Student: The target is the Secretion system C-terminal sorting domain-containing protein from Flavobacterium.

Target sequence: MKNFYATLLLLLITCSFSLAQTKISFHKKGDNTAPADSDPLNLKYYPNPVKDVFYISFDKEITTIAVINFLGQTVIEKSIHSVQGSVDMSALAPGVYFIKVTTPSLSKTLKIIKE

Starting nanobody, numbered sequentially: QVQLQESGGGLVQAGGSLRLSCAASGSLSDNSTMGWYRQAPGKEREFVAGIPRLGFAQYADSVKGRFTISRDNAKNTVYLQMNSLKPEDTAVYYCAVLQIYIDSGDDSDLRMKRYWGQGTQVTVSS

Tutor: Every structure and outcome here is a prediction, with no affinity measurements behind it.

Student: The first trial mutates the binder with Q58T, D106W, R111I and M112L. Q58 and D106 only graze the target, R111 has no steady partner, and M112 rests on target G72. What happens?

Tutor: Predicted affinity is lower. The pose shifts, with T58 meeting target F70 and W106 meeting target L41, while L112 only brushes G72. That weakened contact may contribute, but no mutation is isolated.

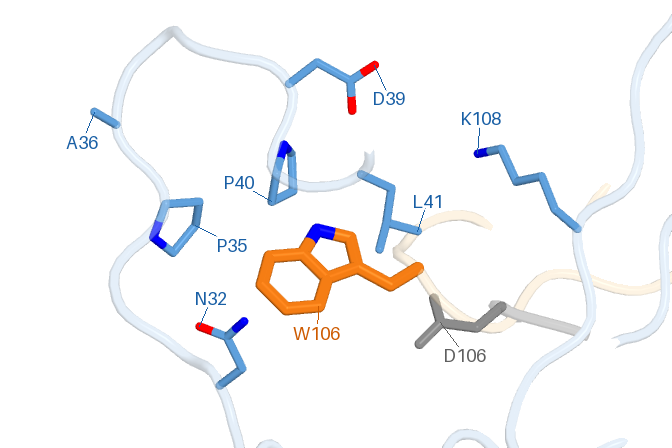
D106W near target P40, L41 and K108, with the old side chain gray, the new one orange and target residues blue. Only one of the repeated predictions is pictured each time, with dashes for its possible hydrogen bonds; the text goes by what most predictions agree on, which may be fewer bonds.

Student: What about L98Y? This CDR3 leucine sits against target L71.

Tutor: Predicted affinity is far lower, and no reliable pose emerges. Tyrosine's larger, hydroxyl-bearing ring probably fits poorly where two leucines meet.

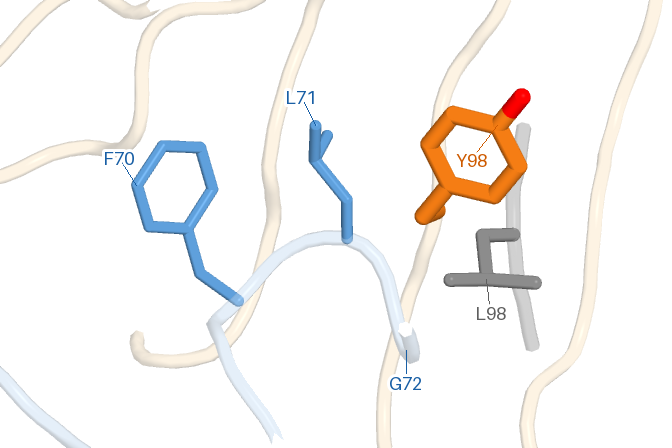
L98Y beside target F70, L71 and G72.

Student: And S108T? The binder's S108 pairs its backbone with target S107 and T109.

Tutor: Predicted affinity is essentially unchanged. Threonine keeps the same hydrogen bonds despite a shifted pose, plausibly because they depend mostly on backbone. The parent sequence stays.

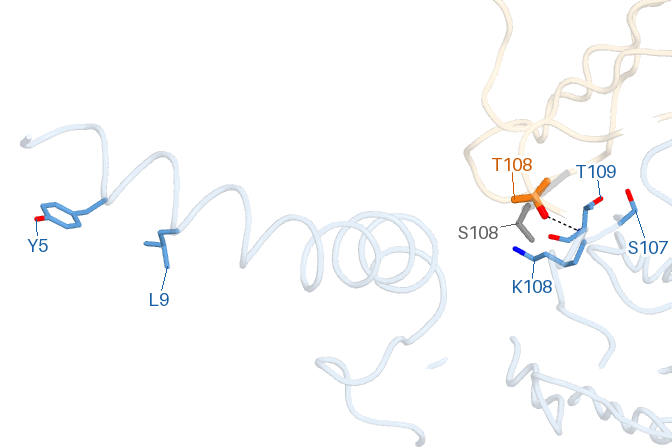
S108T beside target S107, K108 and T109.

Student: Next come L54M, L98N, I102P and S108A. L54 has no steady contact, L98 and S108 sit as before, and I102 lies on target F98 and T109.

Tutor: Predicted affinity is much lower, without a dependable pose. Asparagine makes a hydrophobic contact polar and proline constrains CDR3, so either could be responsible.

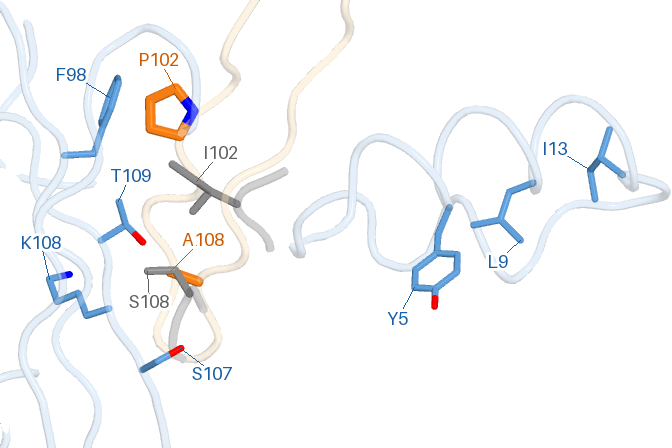
S108A and I102P near target F98, S107, K108 and T109.

Student: How about L98M, Y101F, S104V and G105S? Besides L98 on target L71, only G105 has a steady contact, a backbone hydrogen bond to target K108.

Tutor: The pose becomes uncertain, and predicted affinity is far lower. Leucine's shape or glycine's flexibility may matter even against such mild substitutions.

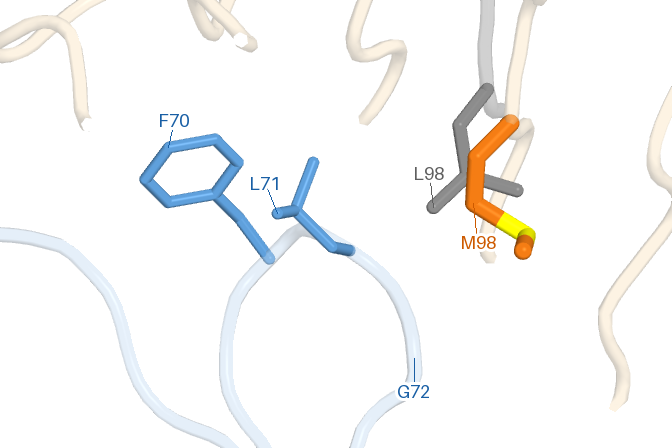
L98M beside target F70, L71 and G72.

Student: Now G50A, L98R, S108N and L110F? G50 skims target F70 and L71, L98 and S108 hold their original contacts, and L110 lies against target I68, F98 and T109.

Tutor: Predicted affinity is much lower, with no convincing complex. Placing arginine's charge beside target L71 is one plausible cause.

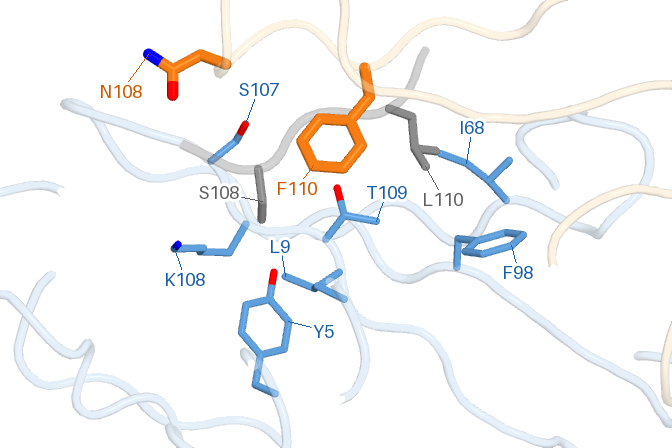
S108N and L110F overlaid on the earlier pose, near target I68, F98 and T109.

Student: What of Q58M, L110I, M112F and K113Y? Q58 grazes target F70, L71 and Y97, L110 meets target I68, F98 and T109, M112 meets target G72, and K113 has no steady partner.

Tutor: Predicted affinity is higher, so this becomes the parent sequence. In a shifted pose, M58 settles on target F70 and L71. I110 gives up target I68, which F112 now covers along with G72, and Y113 makes no lasting contact. Fuller hydrophobic coverage probably helps, though the credit belongs to the set.

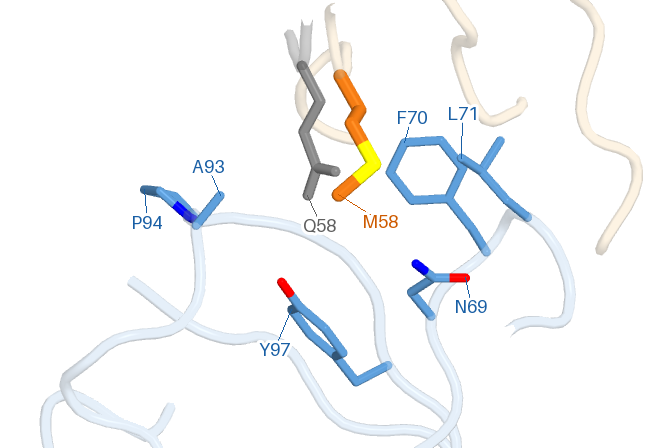
Q58M near target F70, L71 and Y97.

Student: Then D106V, S108W, F112T and R114F? D106 now leans on target P40 and L41, S108 pairs with the target strand, F112 covers target I68 and G72, and R114 hydrogen-bonds to target L71's backbone.

Tutor: Predicted affinity is far lower, and the binder cannot be placed reliably. Threonine offers less hydrophobic surface at 112, and phenylalanine lacks arginine's hydrogen-bond donors; both could hurt.

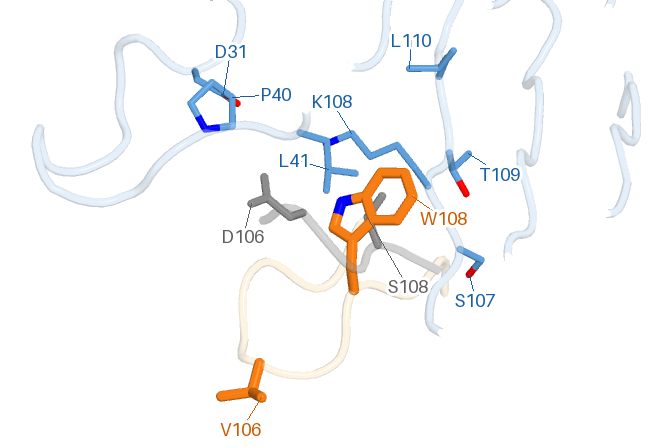
S108W and D106V overlaid on the earlier pose, near target P40, L41, S107 and T109.

Student: What about D30N, L98E, D106T and R114K? D30 has no steady partner, L98 and R114 engage target L71, and D106 touches target P40 and L41.

Tutor: No trustworthy pose results, and predicted affinity is much lower. I suspect glutamate's charge against the target leucine, though it is not tested alone.

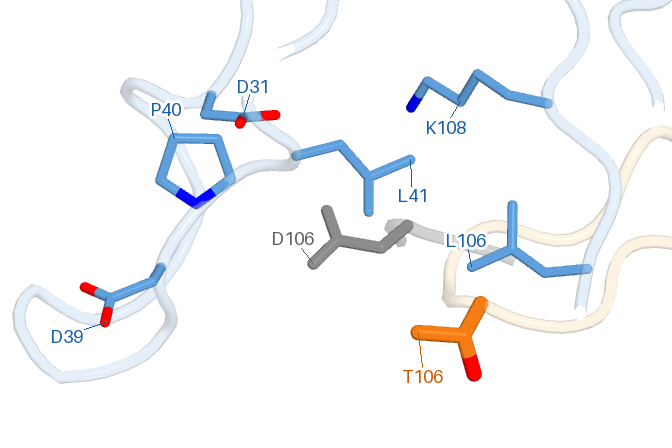
D106T overlaid on the earlier pose, near target D39, P40 and L41.

Student: And T33F, A57Y, L98M and S108R? T33 touches target F70 and hydrogen-bonds to its backbone, A57 brushes it, L98 meets target L71, and S108 pairs with the strand.

Tutor: Predicted affinity is far lower, with the placement unresolved. The new rings might crowd target F70, and L98 is again replaced.

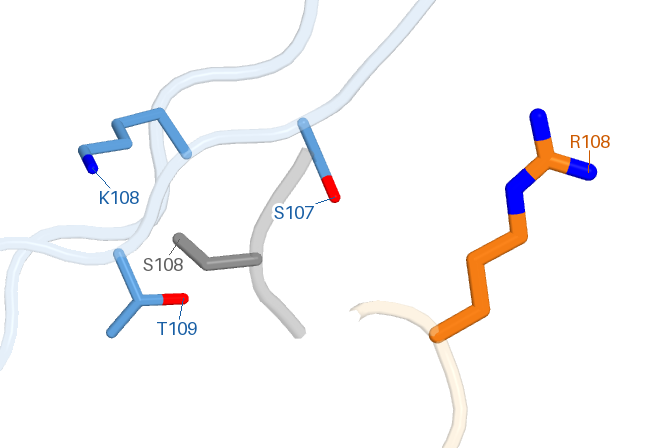
S108R overlaid on the earlier pose, beside target S107, K108 and T109.

Student: Next are R53D, Q99N, D106E and S108E. R53 and Q99 lack steady contacts, D106 rests on target P40 and L41, and S108 bonds to target S107 and T109.

Tutor: Predicted affinity is higher, and all four enter the parent sequence. E108 stays bonded to the strand and adds packing and a salt bridge with target K108. E106 pairs its backbone with target S107, D53 brushes target F70, and N99 remains uninvolved. As the pose shifts, binder F56 gains target G95 and V96, while binder T33, G105 and D107 lose some contacts. Acidic residues plausibly suit this lysine-rich strand, but their individual effects are unknown.

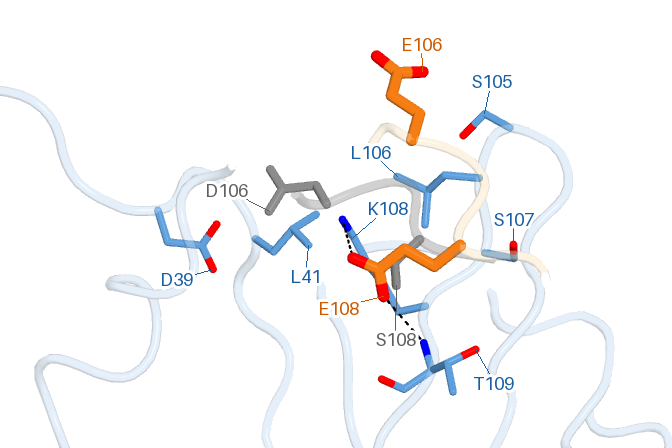
S108E and D106E near target S107, K108 and T109.

Student: What does P52S do? This CDR2 proline lies against target F70.

Tutor: With it, predicted affinity is higher, and it joins the parent sequence. Serine still touches F70, but the pose moves: binder D53 forms a salt bridge with target K111, binder N31 trades packing on F70 for K111, and binder T33 packs against F70 again. Some backbone bonds to target S107 disappear. Removing proline's constraint may let CDR2 settle more favorably.

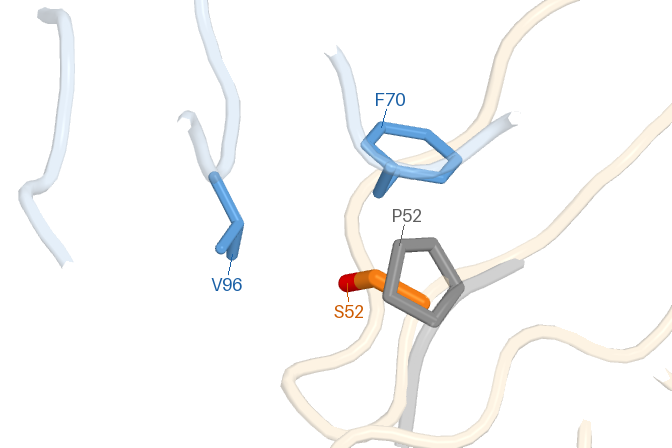
P52S near target F70 and V96.

Student: How about I51Y, L54Y, I100Y and I110F? On the target, I51 grazes F70, L54 meets V96, I100 spans F70 and F98, and I110 contacts F98 and T109.

Tutor: Predicted affinity is much lower, and no clear pose survives. So many aromatic replacements probably overfill the interface.

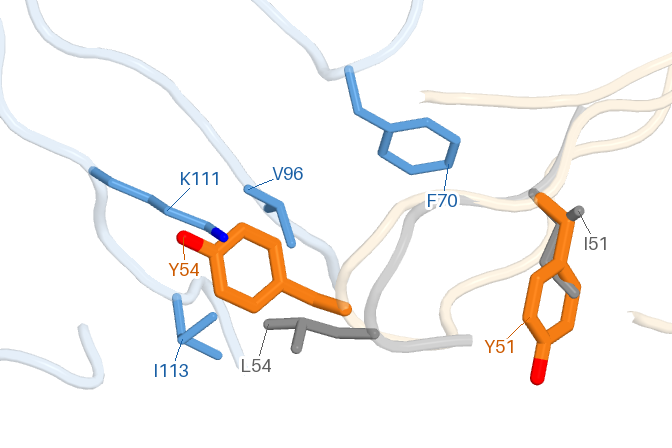
L54Y and I51Y overlaid on the earlier pose, near target F70, V96 and I113.

Student: And T33P, G50D, F56Y and A57M? T33 bonds to target F70, G50 and A57 skim it, and F56 covers target F70, P94, G95, V96 and I113.

Tutor: The complex is no longer reliably modelled, and predicted affinity is far lower. Proline removes threonine's hydrogen-bond donors, while aspartate and tyrosine bring polarity to a hydrophobic patch; any could contribute.

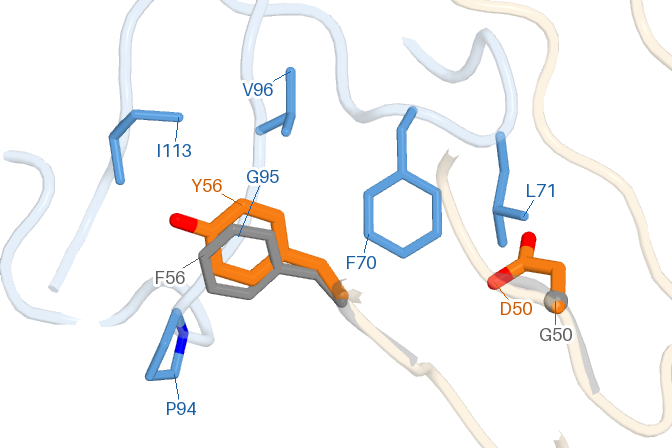
F56Y and G50D overlaid on the earlier pose, near target F70, L71, P94 and V96.

Student: What about T33F, I51V, F56M and I110T? T33 and I51 adjoin target F70, F56 covers that same patch, and I110 lies on target F98 and T109.

Tutor: Predicted affinity is much lower, with no settled pose. Losing T33's hydroxyl, F56's ring and some of I110's hydrophobic surface may weaken several anchors together.

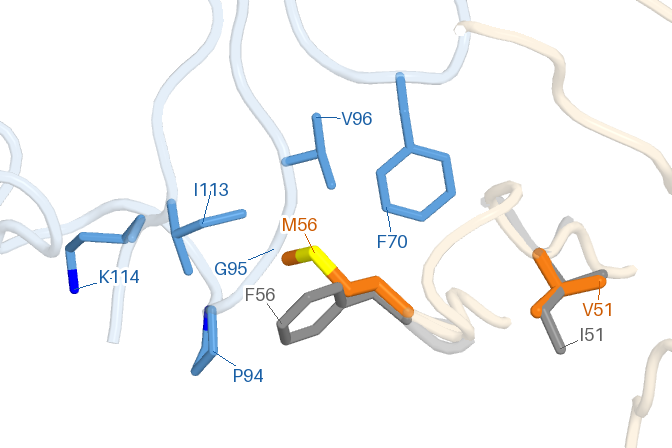
F56M and I51V overlaid on the earlier pose, near target F70, P94, V96 and I113.

Student: Then L54S, L98R, E108Y and R114K? L54 touches target V96, L98 and R114 engage target L71, and E108 forms the salt bridge to target K108.

Tutor: Predicted affinity is far lower, and the pose is indeterminate. Tyrosine cannot make that salt bridge, but replacing L98 could be enough by itself.

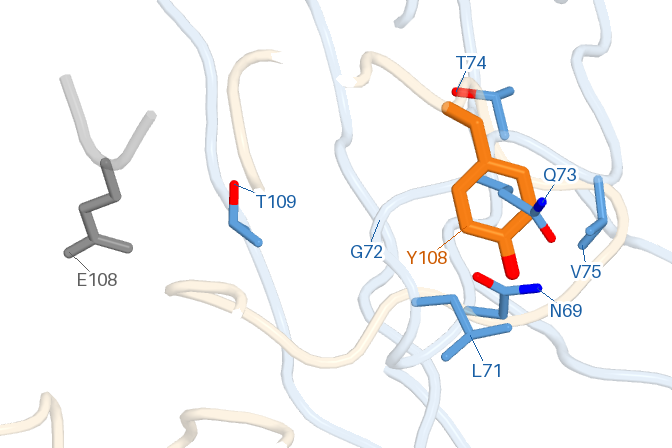
E108Y overlaid on the earlier pose, with target L71, G72 and T109.

Student: And I102M, where isoleucine sits on target F98 and T109?

Tutor: Predicted affinity is lower. Methionine keeps both partners, but the pose shifts: binder E106 loses its backbone bond to target K108, and binder D107 loses contacts with target L106 and S107. Branched isoleucine may brace the loop better.

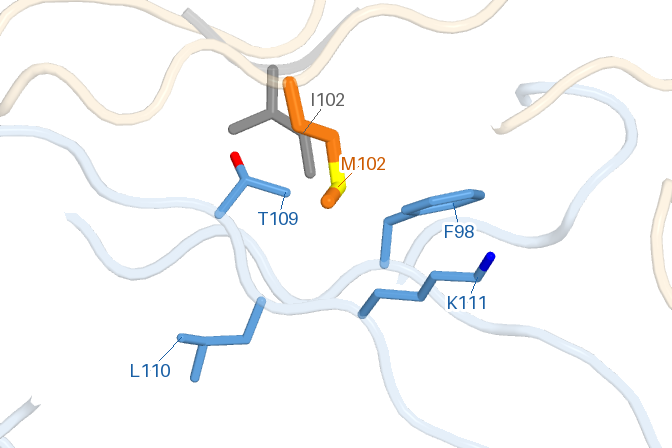
I102M beside target F98, T109 and K111.

Student: Which design is best overall?

Tutor: The parent sequence carrying P52S, R53D, Q58M, Q99N, D106E, S108E, L110I, M112F and K113Y. Its predicted affinity is far higher than the starting nanobody's, and its interface is confidently modelled.

Final sequence: QVQLQESGGGLVQAGGSLRLSCAASGSLSDNSTMGWYRQAPGKEREFVAGISDLGFAMYADSVKGRFTISRDNAKNTVYLQMNSLKPEDTAVYYCAVLNIYIDSGEDEDIRFYRYWGQGTQVTVSS

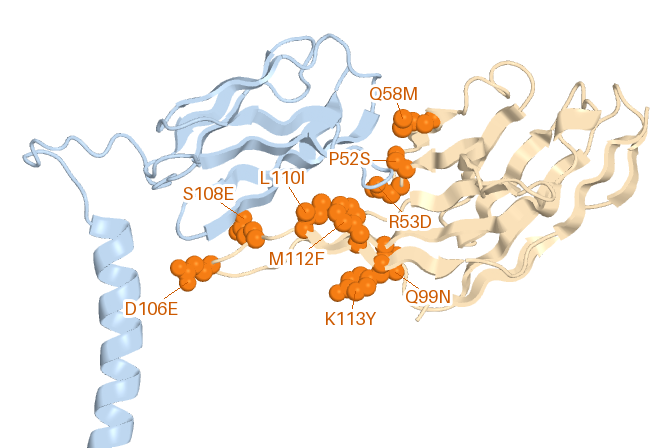
The final complex, with the target pale blue, the binder pale orange and side chains that differ from the start as orange spheres.

Student: So what does this target want from a binder?

Tutor: The predictions favor closely fitted hydrophobic side chains with acidic ones nearby. Binder F47, M58 and L98 cover target L71, while I100, I102 and I110 cover target F98. Binder F56 spreads over the patch around target V96, and F112 covers target I68 and G72. Binder T33 and R114 hydrogen-bond to the target's F70–L71 backbone, and serine is favored over proline at 52.

Binder D53, E108 and D109 match target K111, K108 and K100 respectively, with CDR3 also pairing its backbone along the target's S107–T109 strand.

The predictions argue against replacing L98: every variant that does so fares much worse, though only tyrosine is tested alone. They also disfavor methionine at 102 and, less certainly because those mutations come in groups, extra bulk or polarity against target F70, L71 and F98.